What one patch of UreE asks of a nanobody, one mutation at a time

The target is the urease accessory protein UreE from Desulfovibrionaceae, possibly a single domain of it.

Target sequence: MLRIREILAAPDGRTDDALTLPHHLRARSRQRVRLDSGREAGLLLPRGTVLRDGDVLLAEDGCRVLVRADIEPLSEACFADGQAMAMACFHLGNRHVPLEIGLGRIRYIHDPVVDDMLRTMGFAVTALMGPFHPEAGAYHMPHIRLNCEPVYVGSRP

Starting nanobody, numbered sequentially along the chain: QVQLVESGGGLVQPGGSLRLSCAASGFTDSIQIYAWFRQAPGKEREGVSWLFVSDDFTTYVDSVKDRFTISRHNANNTVYLQMNMLKPEDTAIYYCAAKVDPSLDLRPDQFDYWGQGTQVTVSS

Predicted structure:
């Protein structure tokens, strides 16, 4: 069984095979998988690793494997008001709901509890089957520098 | 122990409509997700539509969205697929499937029960 222990840091677009998985399987860093070619492989990535669409994996035989997001059942809410969207994202984030955030809309893996919560807040929720590209979790999110850079008027003593 | 029996397939001209039926029998109270899959000659079986029993959530692949409608009639334990605006690329054997596990892994190998399939042919 082919072993995969590494995500390439600087992929150049050249790939030999692909691995198509929905997000809930891309979040399992250790599992047996079937590559798109039909080859069986074992993912042995560091715990907590979440594979993203476009990642390139390096197998022990040198095979480069492109990660593709498979379709999965999603819910989508659209917002005309940025403050309403921010409040929705805040509440869903507190519940650890992975969100794909786009301009004026969010997507999440279908969950009737989350759907009902958003509808109770007054938002329409619609369905789709599609690839899911959630924002990184707190431990993997790029450090957002929330500096509205303070204006430094002088040097510190 | 669930049995699924499809019916309603046939030959239809492009732009036509068909309604597939899937009669479910046995211990159907355990079913969490019903689905329609299809398989064209020489191709892998692909998902078409899914229905979640718990909240009647329905979803579709893009290629059939707005043309196909999945529905369920609880009184007769029947799941339907209304297919409108049929195209030659919709030609396939259509399978009804059912899943007891409520997980959102909707790949074909995650479904516990399968019908024998019904042929849909769209040609002029």
């Amino acid at each position: 069984m082919l072993r995969i222990r590494e995500i390439l840091a600087a992929p150049d677009g050249r790939t030999d095979d692909a691995l198509t998985l929905p997000h809930h399987l891309r979040a399992r860093s250790r599992q047996r998988v079937r590559l798109d070619s039909g080859r069986e492989a074992g993912l042995l990535l560091p715990r907590g690793t979440v594979l993203r669409d476009g990642d390139v994996l390096l197998a022990e035989d040198g095979c480069r494997v492109l990660v593709r997001a498979d379709i999965e059942p999603l819910s989508e809410a659209c917002f005309a008001d940025g403050q309403a969207m921010a409040m929705a994202c805040f509440h869903l984030g507190n519940r650890h709901v992975p969100l794909e955030i786009g301009l004026g809309r969010i997507r999440y893996i279908h969950d009737p509890v989350v759907d009902d919560m958003l509808r109770t807040m007054g938002f329409a929720v619609t369905a789709l089957m599609g690839p899911f590209h959630p924002e990184a979790g707190a431990y993997h999110m790029p450090h957002i520098r929330l500096n509205c850079e303070p204006v430094y008027v002088g040097s510190r003593p | 122990q669930v049995q699924l029996v499809e019916s309603g397939g046939g030959l239809v001209q492009p732009g036509g409509s068909l309604r597939l039926s899937c009669a479910a029998s046995g211990f159907t109270d355990s079913i969490q997700i019903y689905a329609w899959f299809r398989q064209a000659p020489g191709k892998e079986r692909e998902g078409v539509s899914w229905l979640f029993v718990s909240d009647d959530f329905t979803t579709y692949v893009d290629s059939v969205k707005d043309r196909f409608t999945i529905s369920r009639h609880n009184a007769n334990n029947t799941v339907y697929l209304q297919m409108n605006m049929l195209k030659p690329e919709d030609t396939a054997i259509y399978y009804c499937a059912a899943k007891v596990d409520p997980s959102l892994d909707l790949r074909p190998d995650q479904f516990d029960y399968w019908g024998q399939g019904t042929q849909v042919t769209v040609s002029s």

Every structure and every binding outcome below is computed, not measured in a laboratory.

The first candidate changes the starting design, which serves as the first reference, by one mutation in CDR2: T59I. T59I probably impairs binding, and the predicted loss is large. In the reference, the binder's T59 hydrogen-bonds through its side chain to the backbone of the target's L128 and M129, and also rests against M129. With I59 the model no longer settles on a reliable placement for the binder. A likely reason is that isoleucine has a purely hydrocarbon side chain, so it cannot make those hydrogen bonds. The starting design remains the reference.

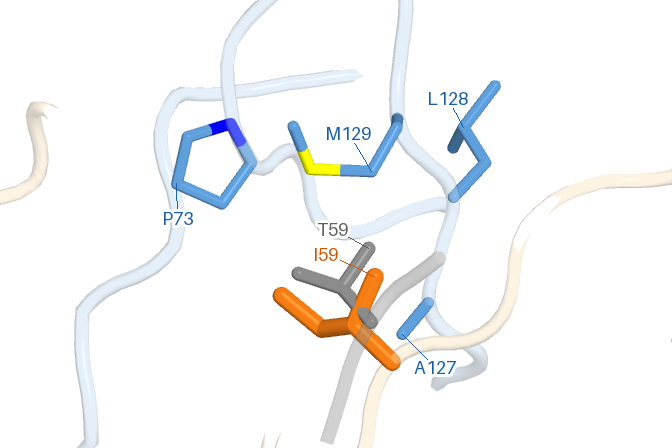
Close-up of T59I, with the old side chain in gray, the new one in orange and the target's P73, A127, L128 and M129 in blue. Throughout, dashed lines are the polar contacts of just the one model drawn; the text goes by what most predictions agree on, which may be fewer bonds.

The next candidate, F57T, is also in CDR2. In the F57T variant, the binder's hold on the target is predicted to be much weaker. F57 sits against the target's H110 and A127, where its aromatic ring covers a good deal of surface. Once threonine replaces it, the predicted binding pose is no longer dependable. Threonine is smaller and more polar, so it probably gives up much of that hydrophobic cover. The reference is unchanged.

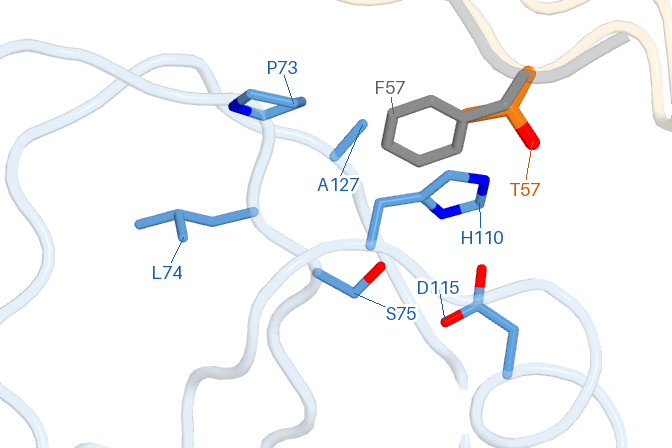
Close-up of F57T, laid onto the earlier design's pose, with the target's P73, L74, S75, H110, D115 and A127.

Moving to CDR3, the next candidate carries L106V. L106V binding outlook: likely positive, by a plain margin. L106 touches the target's P73 and M129, while V106 keeps only the contact with P73. Elsewhere, the binder's K65 loses its hydrogen bond to the backbone of A127. The listed contacts therefore shrink while the prediction improves, and they do not explain the gain. One possibility is that the shorter side chain simply fits better beside P73. L106V is carried forward, and the design containing V106 becomes the reference.

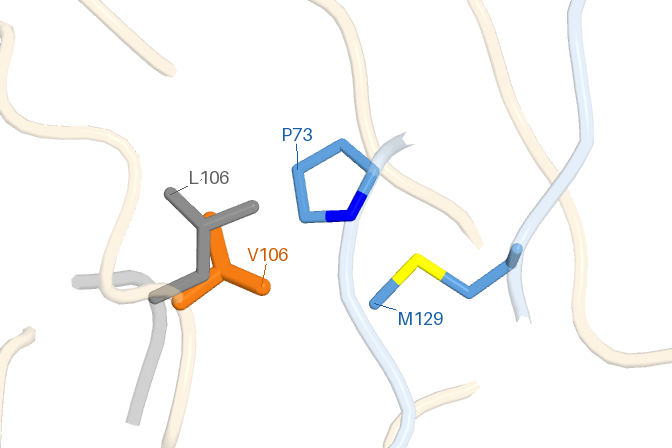
Close-up of L106V, with the target's P73 and M129.

The same position is then taken in the opposite direction, with V106W. The model expects V106W to weaken binding to the target, though not drastically. W106 reaches more of the surface than V106 does, touching E72, P73 and M129 where valine meets only P73. More contact does not bring a better prediction here. Tryptophan's bulk may be hard to accommodate at this spot. V106 stays in the reference.

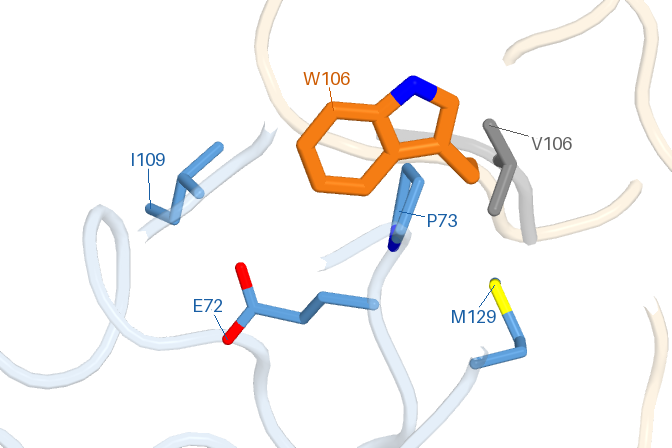
Close-up of V106W, with the target's E72, P73, I109 and M129.

One residue earlier in CDR3, the next candidate is D105M. D105M probably impairs binding, to a moderate degree. Both D105 and M105 lie against the target's H24. Around them the interface even appears to gain: V106 now reaches M129, and the binder's R107 forms a salt bridge with the target's D70 and a hydrogen bond to the backbone of T20. These additions evidently don't compensate. What disappears is the negative charge beside H24, a residue that can carry a positive one, and that may be the cost. The reference keeps D105.

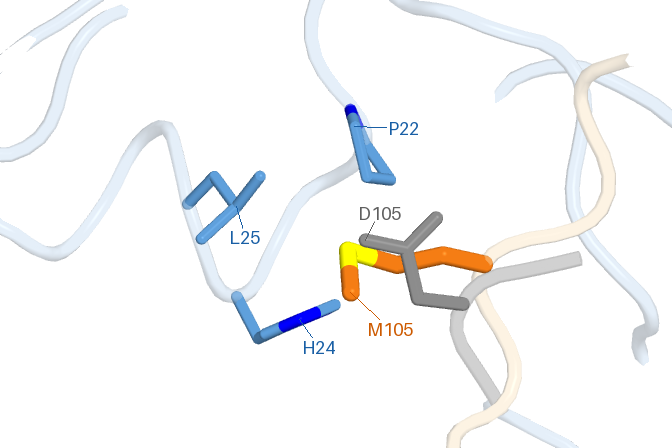
Close-up of D105M, with the target's P22, H24 and L25.

Back in CDR2, the next candidate is F57S. In the F57S variant, the binder's hold on the target is predicted to be far weaker. The packing of F57 against H110 and A127 gives way to a single hydrogen bond from S57 to H110. Nearby, T59 loses its hydrogen bond to the backbone of L128, although it now touches that residue. Serine is small and polar, so one new hydrogen bond probably cannot replace the hydrophobic surface that phenylalanine covered. F57 remains in the reference.

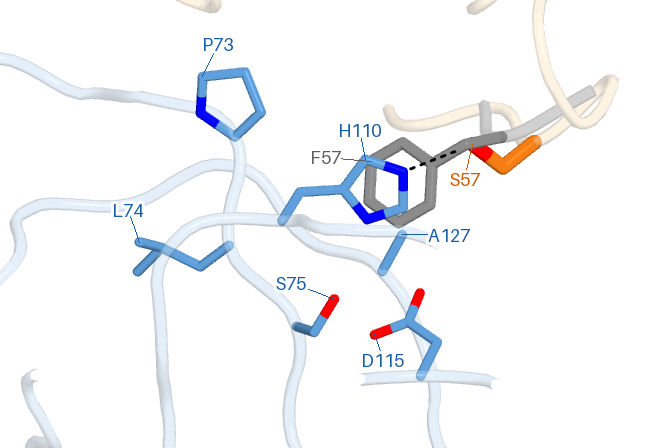
Close-up of F57S, with the target's P73, L74, S75, H110, D115 and A127.

The next candidate returns to position 105 with an aromatic residue, D105Y. D105Y binding outlook: likely negative, again to a moderate degree. Y105 still sits against H24, and R107 once more picks up the salt bridge with D70 and the hydrogen bond to the backbone of T20. The pattern resembles D105M: contact with H24 survives, new contacts appear next door, and the prediction still falls. Both mutations remove the aspartate's negative charge, which remains the simplest shared explanation. The reference is not replaced.

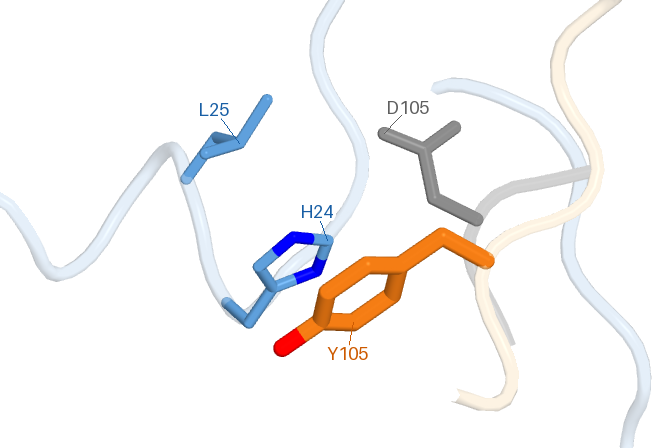
Close-up of D105Y, with the target's H24 and L25.

At the start of this stretch of CDR3, the next candidate tests L104E. L104E is predicted to weaken binding to the target severely. In the reference, L104 nestles against the target's I109 and H110. With E104, the model cannot place the binder with any assurance. Glutamate puts a negative charge where a hydrophobic side chain had been meeting an isoleucine, a poor match that likely accounts for much of the loss. L104 stays.

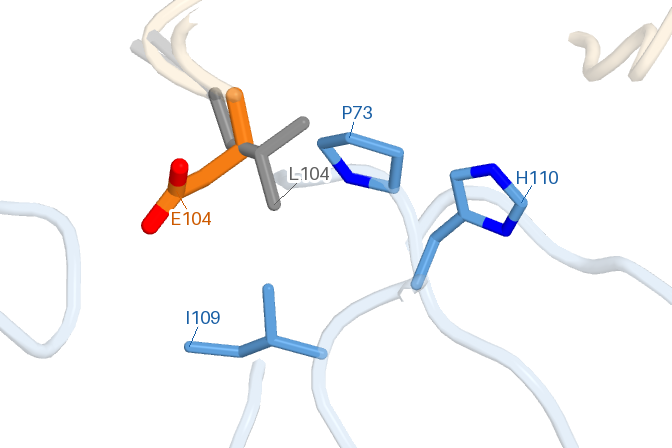
Close-up of L104E, with the target's P73, I109 and H110.

F57T now gets a second test, this time in the reference that carries V106 instead of L106. F57T probably makes no difference to binding in this setting. T57 still touches H110 but loses A127. T59 gives up its hydrogen bonds to the backbone of L128 and M129, and gains contacts with A127 and L128 instead. The contacts don't fully account for the even result, though the new packing by T59 may offset part of the loss. The same mutation looked much worse in the starting design, so its predicted effect depends on what sits at position 106. With no gain to carry forward, the reference keeps F57.

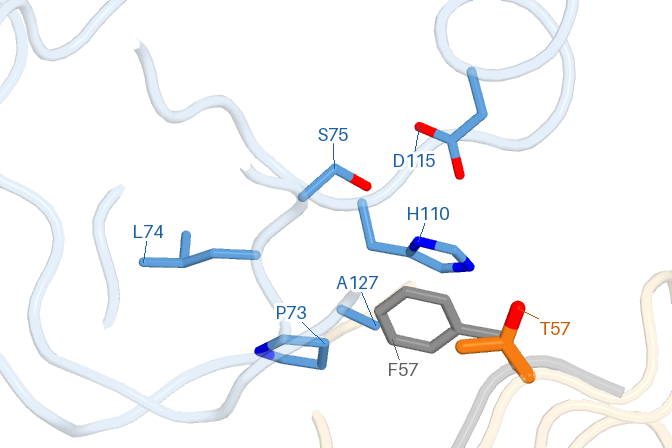
Close-up of F57T in the V106 reference, with the target's P73, L74, S75, H110, D115 and A127.

The next candidate places a long, charged side chain in CDR3: V106R. In the V106R variant, the binder's hold on the target is predicted to be much weaker. V106 rests on P73, and with R106 there is no longer a trustworthy pose from which to read contacts. Arginine is both larger than valine and positively charged, so it probably suits this hydrophobic contact badly. V106 is retained.

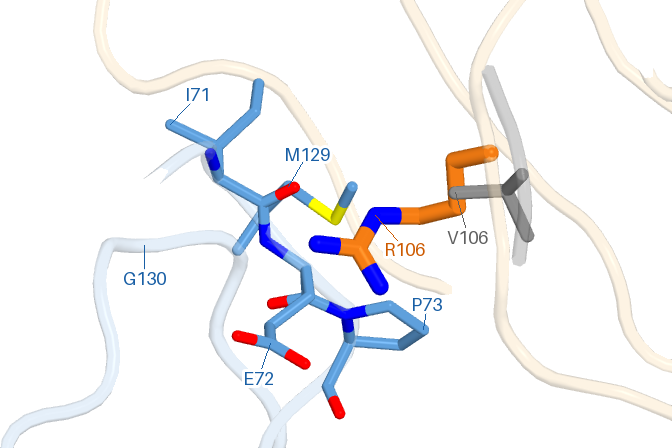
Close-up of V106R, laid onto the earlier design's pose, with the target's I71, E72, P73, M129 and G130.

In CDR2, the next candidate is S54L, at the edge of the interface. S54L binding outlook: likely negative, by a plain margin. S54 only grazes the target's P112, and L54 does no more. The one listed change is elsewhere, where T59 loses its packing against M129 while keeping its hydrogen bonds. That could contribute, but the contacts offer no firm explanation. A larger hydrophobic residue at this position does not, at any rate, win extra contact with P112. S54 stays in the reference.

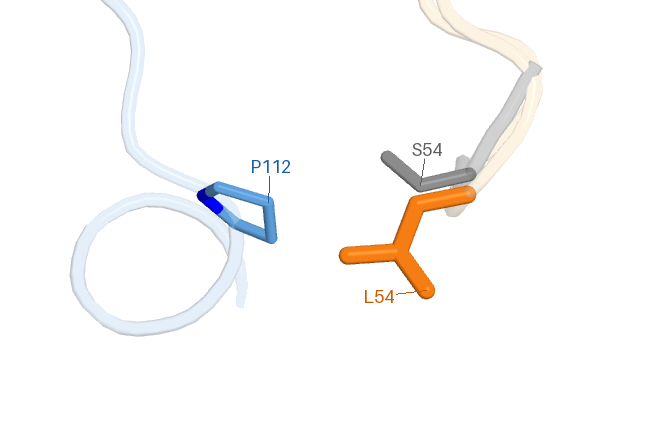
Close-up of S54L, with the target's P112.

Position 106 comes up again, now with a compact polar residue: V106N. V106N is predicted to weaken binding to the target by a large margin. The contact between V106 and P73 is no longer supported by a reliable pose. Asparagine is not far from valine in size, so bulk is an unlikely culprit. Its polar amide, in place of a hydrophobic side chain, is the more plausible one. The reference still has V106.

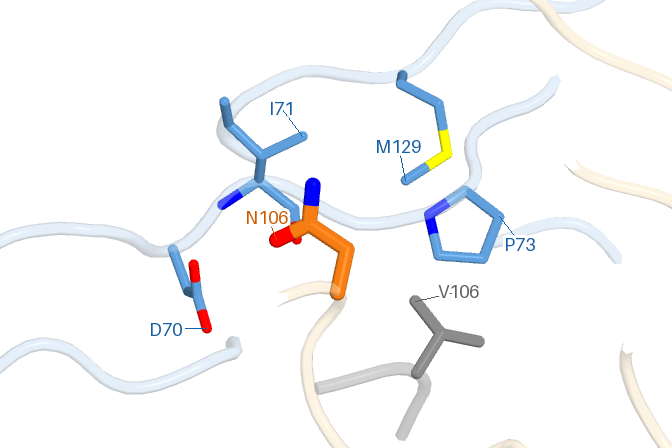
Close-up of V106N, with the target's D70, I71, P73 and M129.

The next candidate makes a conservative swap in CDR2, F52Y. F52Y probably impairs binding, to a moderate degree. F52 lies against the target's P73 and H110, and Y52 touches the same two residues. The contact list therefore gives no reason for the drop. Tyrosine differs from phenylalanine only by a hydroxyl group, so the added polarity or the slight extra size may be unwelcome here. F52 remains in place.

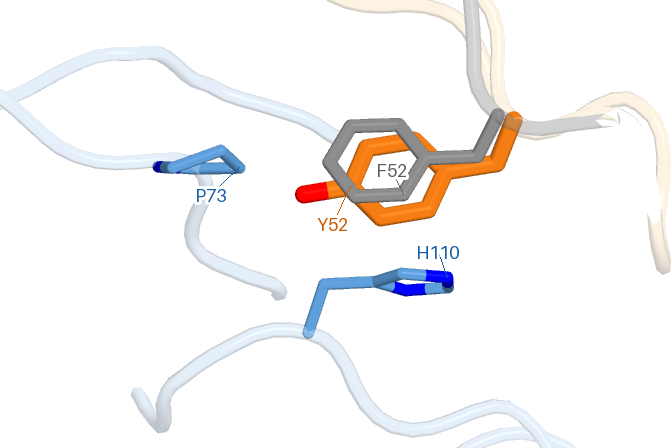
Close-up of F52Y, with the target's P73 and H110.

At position 57, the next candidate introduces a charge with F57D. In the F57D variant, the binder's hold on the target is predicted to be far weaker. The aromatic packing against H110 and A127 is replaced by a short, negatively charged side chain, and the model finds no placement it can support. Aspartate offers little hydrophobic surface to A127, which probably explains at least part of the loss. The reference is unchanged.

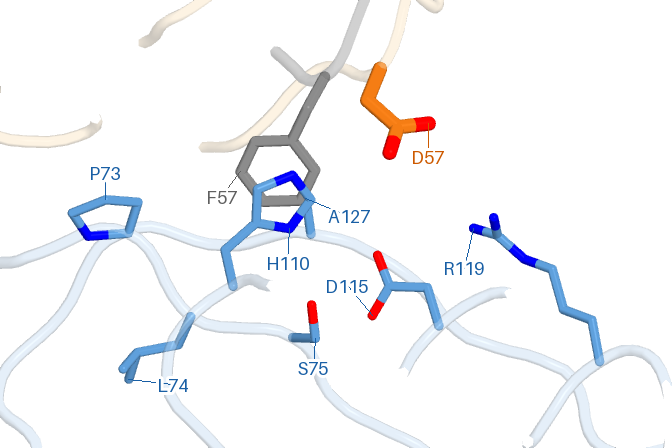
Close-up of F57D, with the target's P73, L74, S75, H110, D115, R119 and A127.

The next candidate alters the neighbor of V106 in CDR3, with R107N. R107N binding outlook: likely negative, and strongly so. R107 lies along the target's P22, whereas N107 loses that contact and only just brushes D70. Asparagine is shorter and uncharged, so it probably lacks both the reach to cover P22 and the positive charge that could favor the acidic D70 nearby. R107 is kept.

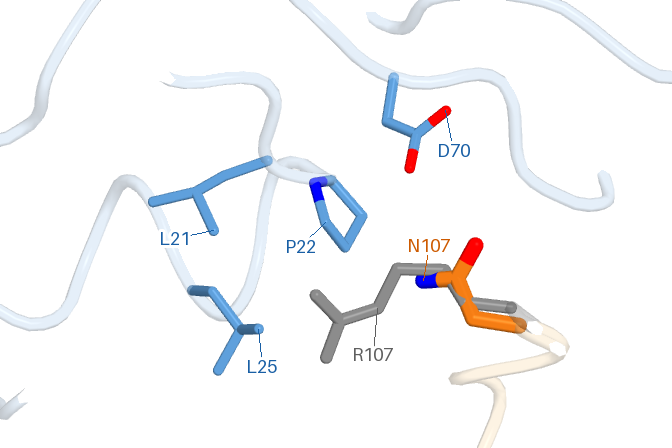
Close-up of R107N, with the target's L21, P22, L25 and D70.

A hydrophobic replacement for the CDR2 phenylalanine comes next: F57L. F57L is expected to weaken binding to the target, though less severely than serine or aspartate at this position. L57 still packs against both H110 and A127, but T59 loses its hydrogen bond to the backbone of L128. That loss may matter, as may the missing aromatic ring. Neither is a complete account, since F57T loses both and still comes out even in this same reference. F57 stays.

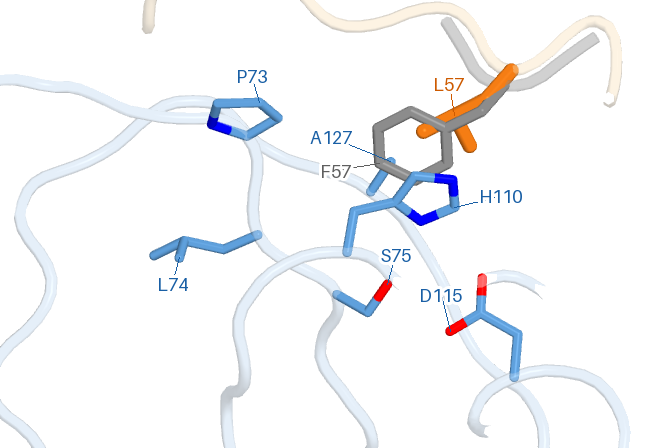
Close-up of F57L, with the target's P73, L74, S75, H110, D115 and A127.

The next candidate removes the side chain at this position altogether, with F57G. F57G probably impairs binding, and by a wide margin. Glycine has nothing to set against H110 and A127, and the predicted complex loses its dependable pose. The absence of any side chain to cover this surface is the likely reason. The reference carries on with F57.

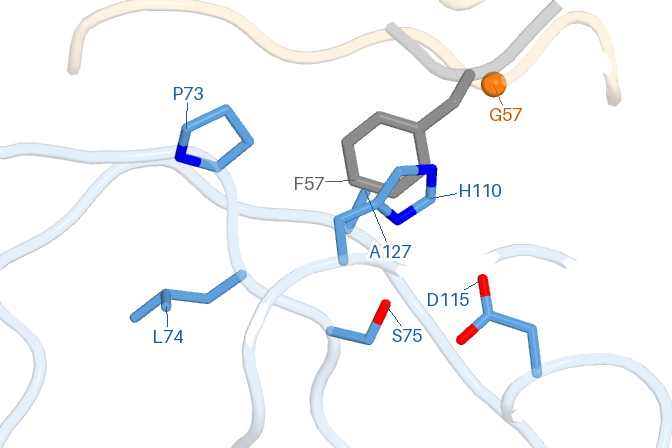
Close-up of F57G, with the target's P73, L74, S75, H110, D115 and A127.

The next candidate revisits position 52 with an aliphatic residue, F52I. In the F52I variant, the binder's hold on the target is predicted to be stronger, by a plain margin. Oddly, the direct contacts thin out: F52 packs against P73 and H110, while I52 makes only a faint contact with H110. The contacts do not explain the gain. Isoleucine is smaller and still hydrophobic, so it may simply sit more comfortably here. F52I is carried forward alongside L106V.

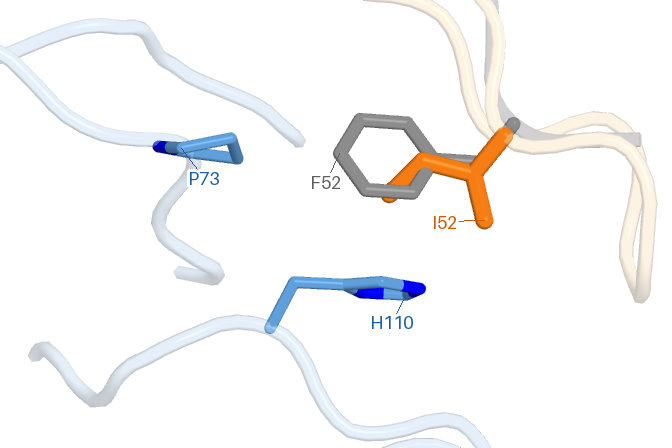
Close-up of F52I, with the target's P73 and H110.

That design, with L106V + F52I, is the overall best, and it is predicted to bind far better than the starting nanobody.

Final sequence: QVQLVESGGGLVQPGGSLRLSCAASGFTDSIQIYAWFRQAPGKEREGVSWLIVSDDFTTYVDSVKDRFTISRHNANNTVYLQMNMLKPEDTAIYYCAAKVDPSLDVRPDQFDYWGQGTQVTVSS

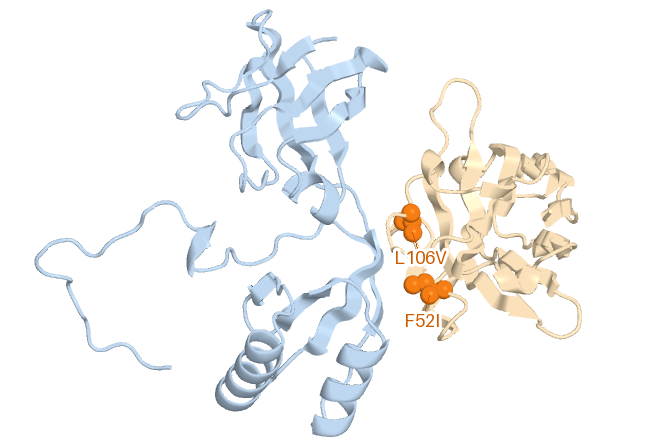
The whole final complex, with the target in pale blue, the binder in pale orange and the side chains that differ from the start as orange spheres.

Taken together, the predictions favor a binder that meets this target with compact hydrophobic residues, framed by a few well-placed polar ones. In CDR3, position 104 favors a hydrophobic side chain against P73 and H110, and a negative charge there is costly. Position 106 favors a small hydrophobic residue on P73: valine does better than leucine, tryptophan is too much, and arginine and asparagine fare badly. Position 105 favors aspartate beside H24, since methionine and tyrosine keep the contact but lose ground. Position 107 favors arginine, which covers P22.

In CDR2, T59 earns its place through side-chain hydrogen bonds to the backbone of L128 and M129, and isoleucine cannot supply them. Position 57 generally favors phenylalanine against H110 and A127. Serine, aspartate and glycine are the replacements to avoid, leucine is a milder step down, and threonine is tolerated only in the V106 setting. Position 52 favors isoleucine over phenylalanine, and phenylalanine over tyrosine, for reasons the contacts leave open. At position 54, serine is preferred to leucine. W50, which packs on M129, and D55, which hydrogen-bonds to H110 but lies near the like-charged D115, were never varied, so their importance is untested.

The broader lesson is that counting contacts is a poor guide here. Tryptophan at 106 adds contacts and is predicted to do worse, while valine at 106 and isoleucine at 52 give some up and are predicted to do better. For this patch, the predictions reward fit and matching chemistry over sheer reach.